Client: A glutamate sits on a strand of this site, its charge close to a patch of leucine, valine and proline. The target is a subtilase-type protease inhibitor from Kutzneria, and the binder is a nanobody.

Target sequence: MLRQLWVASLVLLSAVTVDQQGGVALRADEPQVGSELQLTKVAGAGDTVKRLERVLLCDPVGGDHPYGDAACHDLSVASSDFDHLPGDPNGVCATGSRHYDPVTVSATGIWEGTPITFEKTYDNPCKLRLHTGPVFEF

Starting nanobody: QVQLQESGGGLVQPGGSLRLSCAASGFTVNSALMRWYRQAPGEEREFVAFILSRSDITNYADSVKGRFTISRDNGKNTLYLQMNSLKPEDTAVYFCVAFRRGADPSWGQGTQVTVSS

Predicted complex (target, then binder):
């Protein structure tokens, strides 16, 4: 409740010098901007496209990602370079999972204060898992 | 306690407009990633729009781009969804959701939007 007083209860500051100081009255009480991502996975082709979306928040973990801790860890290791995620380095794609079954993933948001836009299509779900590990595992 | 309360739904004819409101208590809407979802009968929940915490960075589902606008009024601690050029396929229950770091998502109760001749 005290944190919200600096915003709404600045009755004293409304008489003083409310918003002309830039970042005014927004010092230690201001929630830190961390990492906030919307992750999207689109599978299928033609008329049977299925879209899944998850919110991933990091430091501390939040959102509705089922593997949020692991996803945040891997993104931190890669410094949000989605093309170089740790992935699943010990994984293999069995012959039955190597056929062309495209899946497109994307990320939009902010990572440690920096805007992020990423989109990539993988040949199949197994390739997606090998390259991105838990990040799009939803 | 954290609560979200949607309002502004209703029956509207195709081509019409509605503005949904989501009043928040127990947290500041500016400090959360806020989203609108919708769910039509017999279908899975669908992402509609989001706005990032403390920024004007937004994103929209392709089906609503150019017609819907998400915004917030920090003075009223309220999230909005302005819906223009409504179509019958926009008929759904609309939910607002708050995502805060270190917490589970907080959901509103939903408000019905019906677009029908």
């Amino acid at each position: 409740m005290l944190r919200q007083l600096w915003v709404a209860s600045l009755v004293l500051l409304s008489a003083v010098t409310v918003d002309q100081q830039g970042g005014v009255a927004l010092r230690a009480d201001e929630p830190q901007v961390g990492s906030e991502l919307q992750l999207t996975k689109v599978a299928g082709a033609g008329d049977t496209v299925k879209r899944l979306e998850r919110v991933l928040l990091c430091d501390p973990v939040g959102g509705d990602h089922p593997y949020g801790d692991a996803a945040c860890h891997d993104l931190s290791v890669a410094s949000s370079d989605f093309d170089h995620l740790p992935g699943d380095p010990n994984g293999v794609c069995a012959t039955g999972s190597r056929h062309y079954d495209p899946v497109t993933v994307s990320a939009t948001g902010i990572w440690e204060g920096t805007p992020i836009t990423f989109e990539k299509t993988y040949d199949n779900p197994c390739k997606l898992r090998l390259h991105t590990g838990p990040v799009f595992e939803f | 306690q954290v609560q979200l309360q949607e309002s502004g739904g209703g029956l509207v004819q195709p081509g019409g407009s509605l503005r949904l409101s989501c009043a928040a208590s127990g947290f500041t809407v500016n400090s959360a990633l806020m989203r609108w979802y919708r769910q039509a009968p017999g279908e899975e929940r669908e992402f509609v729009a989001f706005i990032l915490s403390r920024s004007d960075i937004t994103n929209y589902a392709d089906s609503v781009k150019g017609r819907f606008t998400i915004s917030r009024d920090n003075g009223k601690n309220t999230l909005y969804l302005q819906m223009n050029s409504l179509k019958p396929e926009d008929t759904a229950v609309y939910f607002c959701v708050a995502f805060r770091r270190g917490a589970d998502p907080s959901w509103g109760q939903g408000t019905q939007v019906t677009v029908s001749s």

How should I read the comparisons?

Consultant: All the structures and binding outcomes here are computed, and none is measured. Each variant is built on the running best and replaces it only by ranking higher. Numbering runs sequentially along each chain, not by an antibody scheme.

Client: Take Gly102Leu in CDR3. The glycine makes a backbone-to-backbone hydrogen bond with target Val61.

Consultant: It brings a predicted gain and becomes the running best. Leucine keeps that bond and rests against target Pro60, while binder Arg101 adds hydrogen bonds to the backbone of target Ser35 and Pro60. Replacing a flexible glycine may steady the loop.

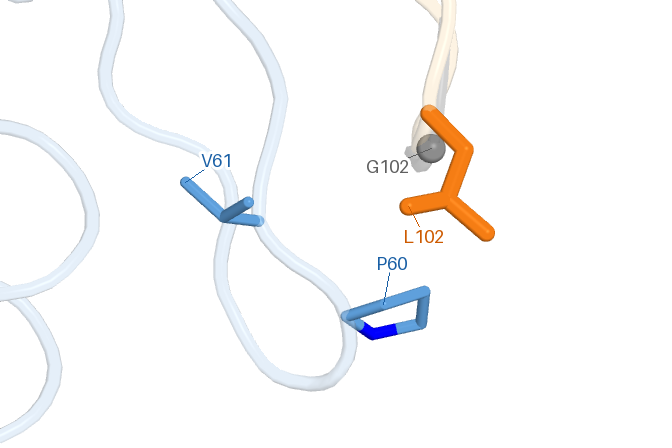
Gly102Leu beside target Pro60 and Val61, with the old side chain in gray, the new one in orange and target residues in blue. Each close-up shows one of several predicted models, with close polar atoms joined by dashes; the description keeps to bonds found in a majority of the models.

Client: Asn59 in CDR2 only grazes target Gln38 and Thr108. What does Asn59His do?

Consultant: Predicted affinity is about the same, so asparagine stays. The histidine ring lies against target Thr108, but that contact seems to add little.

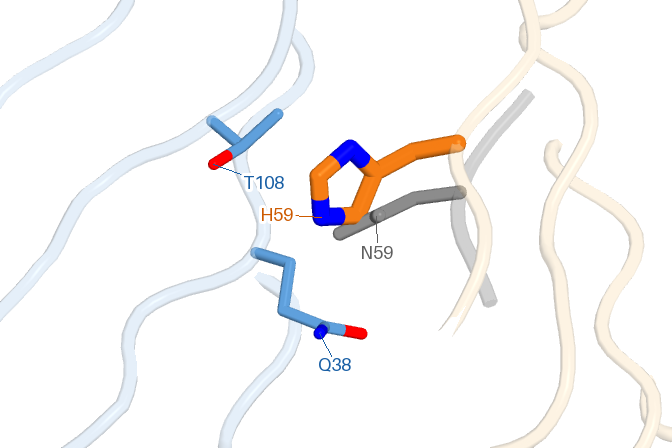
Asn59His with target Gln38 and Thr108.

Client: And Asn59Asp, putting a negative charge at that same light contact?

Consultant: It ranks level with the running best and is not kept. Aspartate just brushes target Thr108. The position is probably too peripheral for the charge to matter.

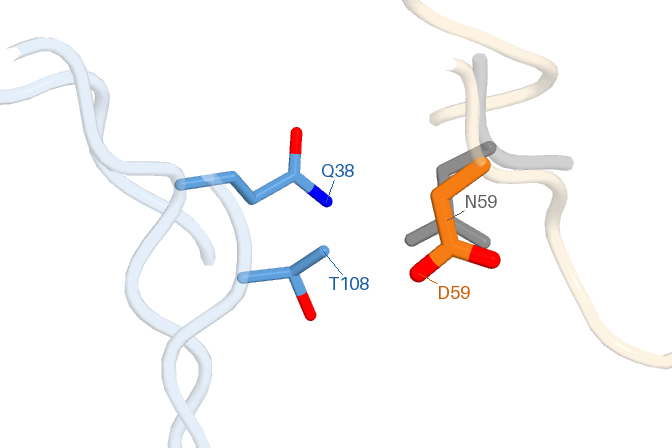
Asn59Asp with target Gln38 and Thr108.

Client: Leu52 in CDR2 sits against target Gly109 and Ile110. How does Leu52Lys fare?

Consultant: Predicted affinity falls sharply. Lysine retains both contacts and hydrogen-bonds to the backbone of target Glu36. However, binder Leu33 trades target Leu57 for Glu36, and binder Phe50 loses its packing with target Gln38. One new bond probably cannot pay for placing a charge on a nonpolar patch and disturbing the neighbours.

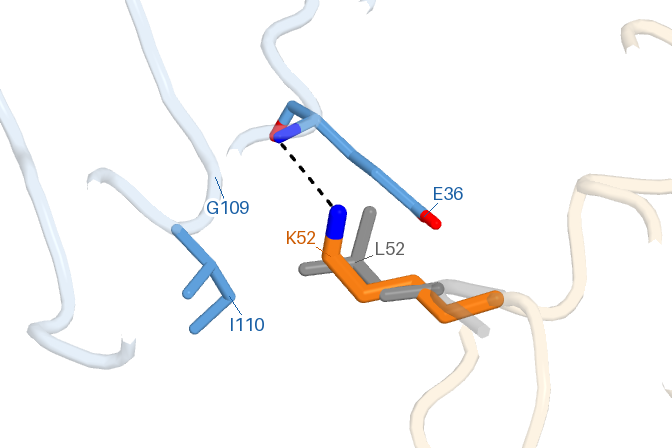
Leu52Lys near target Glu36, Gly109 and Ile110.

Client: What about Leu102Ile? The leucine touches target Pro60 and holds the backbone bond to target Val61.

Consultant: That variant ranks lower. Isoleucine still meets Pro60, but the Val61 bond goes, as does the bond from binder Arg101 to the Pro60 backbone. Branching next to the main chain may push the loop out of alignment.

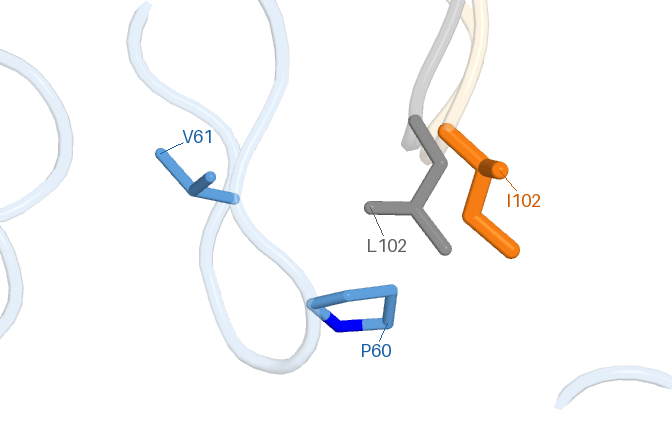
Leu102Ile beside target Pro60 and Val61.

Client: Leu102Ser puts a small polar residue at those same contacts. What happens?

Consultant: No real change in binding is predicted, and leucine stays. Serine keeps the backbone bond to target Val61, though it gives up the packing with target Pro60 and binder Arg101 loses its bond there. This suggests that backbone geometry matters more here than nonpolar contact.

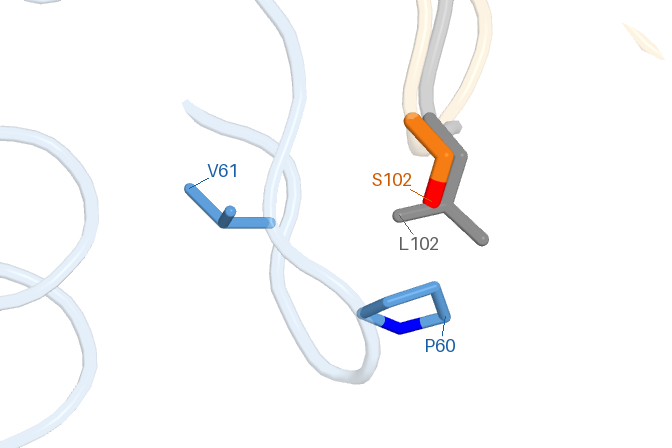
Leu102Ser beside target Pro60 and Val61.

Client: Ser53 in CDR2 hydrogen-bonds to target Glu36 through both backbone and side chain. What of Ser53Met?

Consultant: It is predicted to impair binding severely. Methionine keeps the backbone bond and lies across target Glu36 and Leu57, but the hydroxyl bond is gone and binder Arg101 loses its salt bridge to Glu36. The longer side chain likely crowds that charge pair.

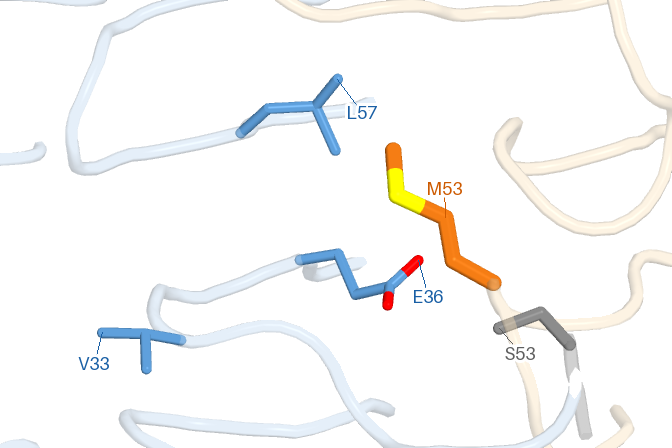
Ser53Met among target Val33, Glu36 and Leu57.

Client: Besides that salt bridge, binder Arg101 bonds to the backbone of target Ser35, Cys58 and Pro60, and leans on target Leu57 and Pro60. How does Arg101Lys compare?

Consultant: The predicted loss is large. The nanobody cannot be placed with confidence, so there are no reliable new contacts to describe. Charge alone seems insufficient: arginine's flat guanidinium group can reach several acceptors across a span that lysine's single amine cannot.

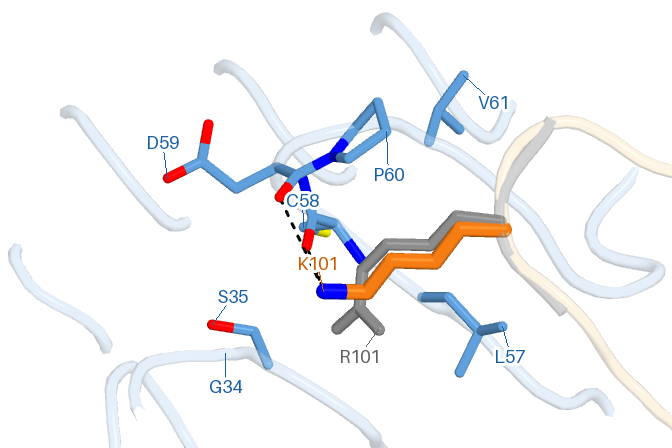
Arg101Lys with target Gly34, Ser35 and the stretch from Leu57 to Val61.

Client: Back at the leucine that meets target Pro60 and Val61, what does Leu102Tyr give?

Consultant: It is expected to reduce affinity. Tyrosine contacts Pro60 but lacks the backbone bond to Val61, just as isoleucine does. Fitting the bulky ring may pull the two backbones apart.

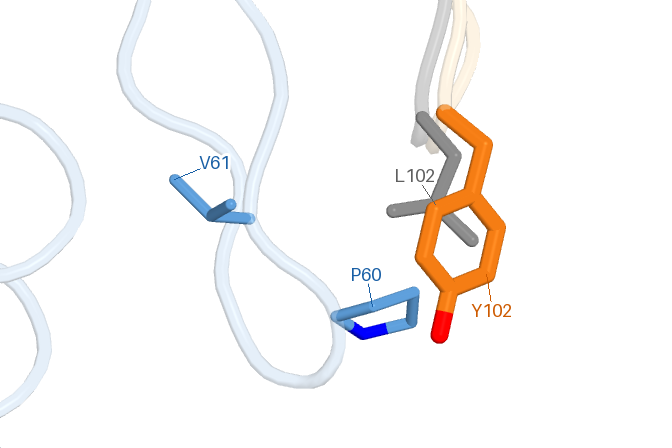
Leu102Tyr beside target Pro60 and Val61.

Client: Arg101Ile puts a nonpolar residue where arginine pairs with target Glu36 and covers target Leu57 and Pro60. Where does it rank?

Consultant: Far lower, and no dependable binding pose emerges. Isoleucine's side chain can supply neither the salt bridge nor the hydrogen bonds, which presumably anchor CDR3.

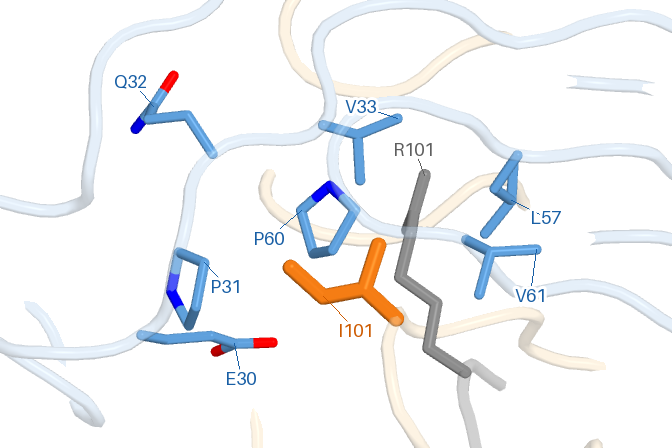
Arg101Ile with target Glu30 through Val33, Leu57, Pro60 and Val61.

Client: In CDR1, Leu33 touches target Leu57. What is the result of Leu33Arg?

Consultant: Predicted affinity drops steeply. The nanobody's placement becomes uncertain, so any explanation is tentative, but a long charged side chain probably suits this largely nonpolar spot poorly.

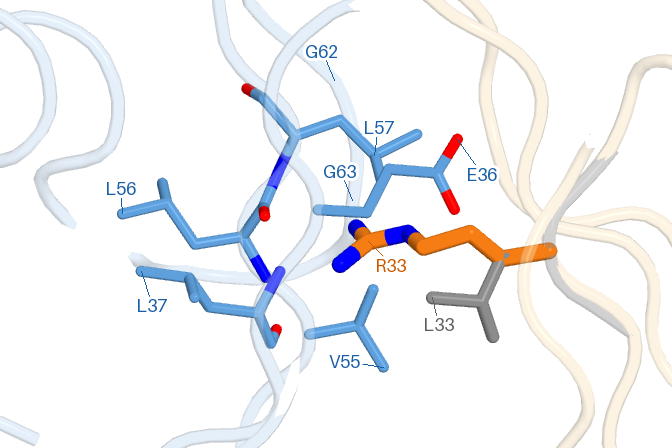
Leu33Arg, with the variant laid onto the earlier design's pose, near target Glu36, Val55 and Leu57.

Client: Phe50 in CDR2 rests on target Gln38 and Thr108. How about Phe50Lys?

Consultant: That is expected to reduce affinity greatly. Lysine scarcely reaches either residue. Binder Arg35 also loses its packing with target Val55, and binder Phe99 with target Gly63. The ring may both fill space and brace the surrounding interface.

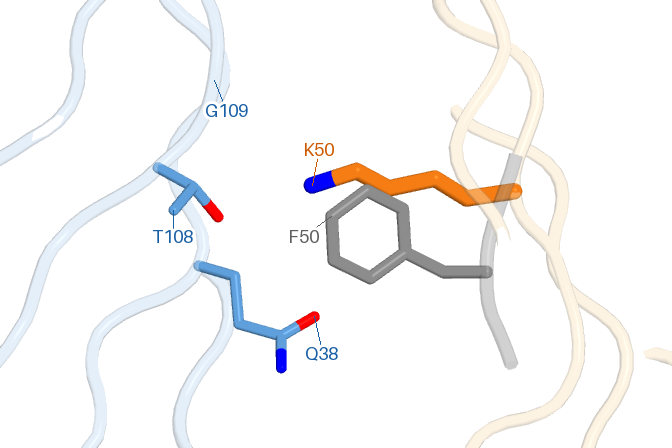
Phe50Lys with target Gln38, Thr108 and Gly109.

Client: Phe99 in CDR3 lies against target Val55, Gly63 and Asp64. What follows from Phe99Leu?

Consultant: A large predicted loss. Leucine touches the same residues, so the contacts do not explain the result.

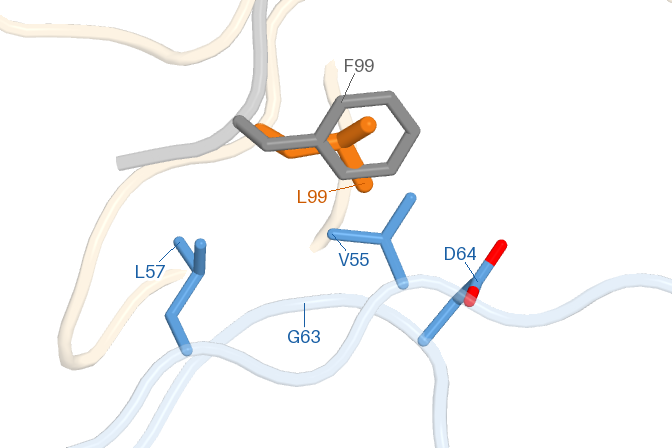
Phe99Leu among target Val55, Leu57, Gly63 and Asp64.

Client: And Leu33Phe, at the CDR1 leucine that meets target Leu57?

Consultant: It is predicted to improve binding, and it joins Gly102Leu in the running best. Phenylalanine keeps the Leu57 contact and extends to target Glu36 and Val55. A broad, uncharged ring likely covers these strands more fully.

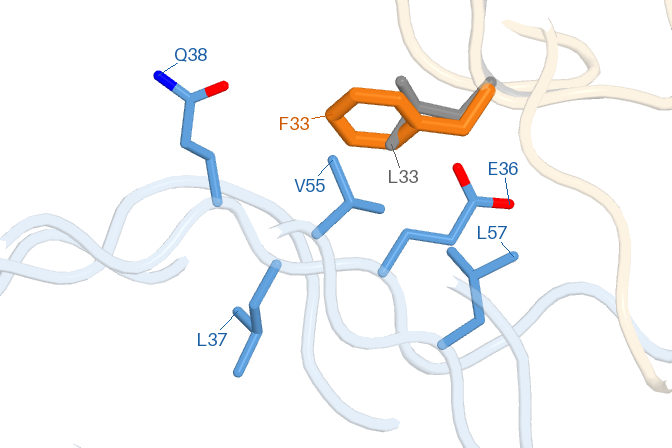
Leu33Phe with target Glu36, Leu37, Gln38, Val55 and Leu57.

Client: On that background, binder Phe99 still contacts target Val55, Gly63 and Asp64. What does Phe99Asn do?

Consultant: Predicted affinity holds steady, and phenylalanine stays. Asparagine touches Val55 and Gly63. Binder Arg35 exchanges its hydrogen bond to target Gln38 for a salt bridge with Asp64, and binder Tyr37 gains a hydrogen bond to target Glu53. These polar contacts may compensate for the missing ring.

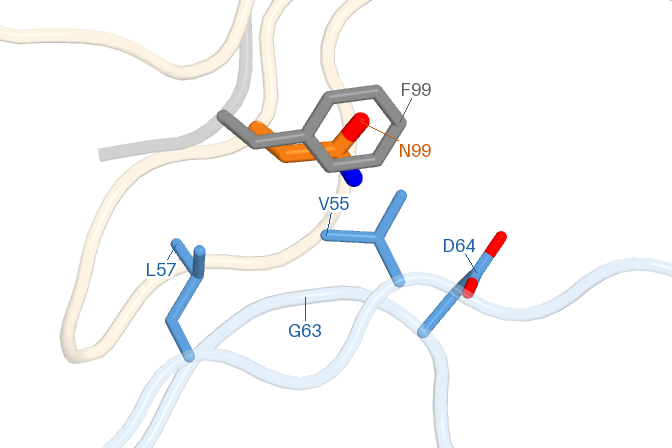
Phe99Asn among target Val55, Leu57, Gly63 and Asp64.

Client: In the running best, Arg35 of CDR1 hydrogen-bonds to target Gln38. How does Arg35Lys fare?

Consultant: Predicted affinity rises, and this variant becomes the running best. Lysine keeps the Gln38 bond and also settles against target Val55. Its slimmer tip may fit more easily beside binder Phe33.

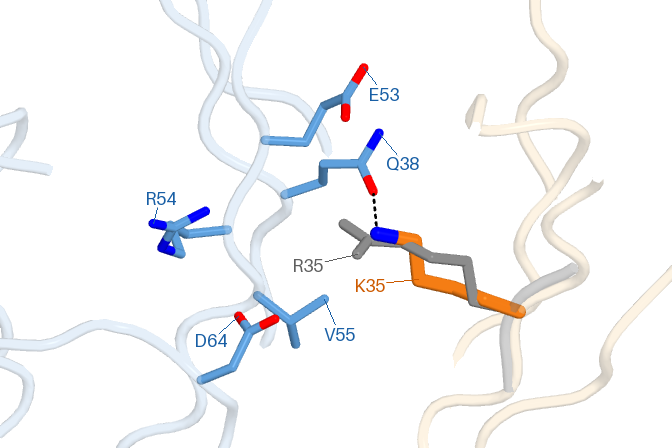
Arg35Lys with target Gln38, Glu53, Arg54, Val55 and Asp64.

Client: What about Ser53Pro, at the serine that hydrogen-bonds to target Glu36?

Consultant: It ranks about the same, so serine remains. Proline gives up the hydrogen bonds and simply rests against Glu36. Binder Arg54 gains a salt bridge to that glutamate, and binder Phe33 and Ile57 pick up target Leu37 and Ile110 respectively, while binder Asn59 loses its packing with target Thr108. These changes may cancel out, suggesting that a compact residue can manage here without the hydroxyl.

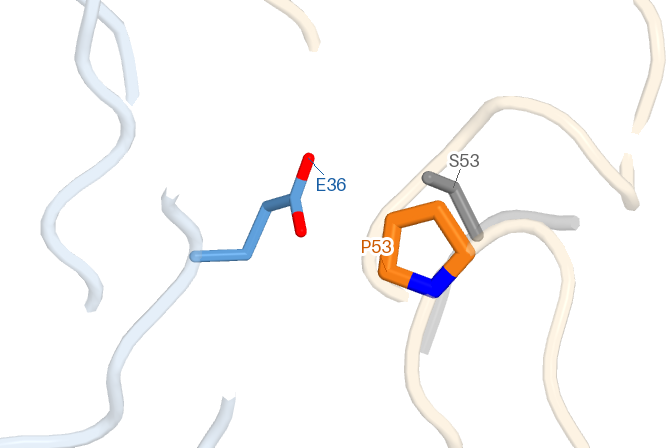
Ser53Pro beside target Glu36.

Client: And Leu102Met, where leucine touches target Pro60 and bonds to the backbone of target Val61?

Consultant: Expected affinity is essentially unchanged, and leucine is retained. Methionine preserves both interactions, probably because its flexible, unbranched chain leaves the backbone undisturbed.

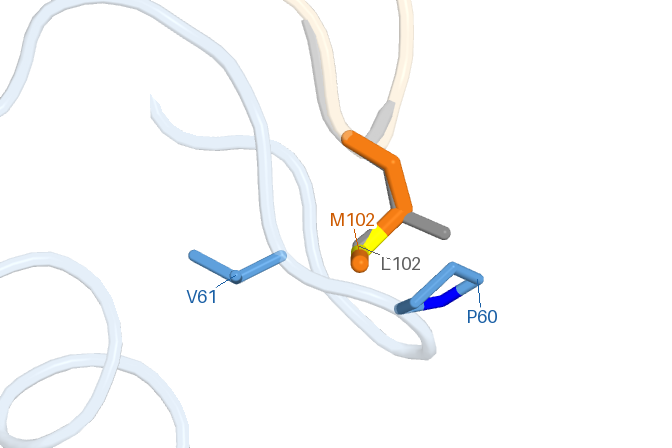
Leu102Met, with the old binder laid onto the new pose, beside target Pro60 and Val61.

Client: Which design is best overall?

Consultant: Leu33Phe/Arg35Lys/Gly102Leu. It ranks far higher than the starting nanobody, and its interface is predicted with confidence.

Final sequence: QVQLQESGGGLVQPGGSLRLSCAASGFTVNSAFMKWYRQAPGEEREFVAFILSRSDITNYADSVKGRFTISRDNGKNTLYLQMNSLKPEDTAVYFCVAFRRLADPSWGQGTQVTVSS

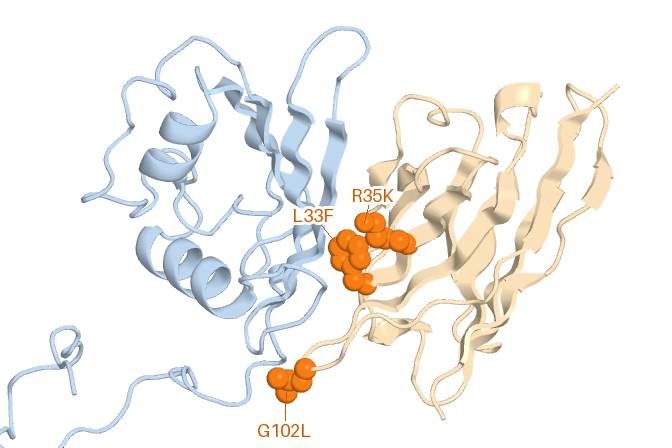
The whole final complex, with the target in pale blue, the binder in pale orange and the Leu33Phe/Arg35Lys/Gly102Leu side chains as orange spheres.

Client: So what does this target want from a binder?

Consultant: The predictions favor arginine at binder position 101, pairing with target Glu36 and bonding to the nearby target backbone. Even lysine does not replace it. Around that anchor they favor nonpolar cover: binder Phe33 over target Val55 and Leu57, binder Phe50 over target Gln38 and Thr108, and binder Leu52 over target Gly109 and Ile110. Lysine is preferred to arginine at binder position 35, where it meets target Gln38 and Val55.

At binder position 102, leucine, methionine and serine rank alike, and all keep the backbone bond to target Val61. Position 53 appears to need something compact, such as serine or proline. Position 99 accepts phenylalanine or, with Phe33 present, asparagine, and position 59 tolerates both histidine and aspartate.

The predictions argue against a positive charge at binder positions 33, 50 and 52, methionine at 53 and leucine at 99. They also disfavor isoleucine and tyrosine at 102, both of which lose the backbone bond to the target.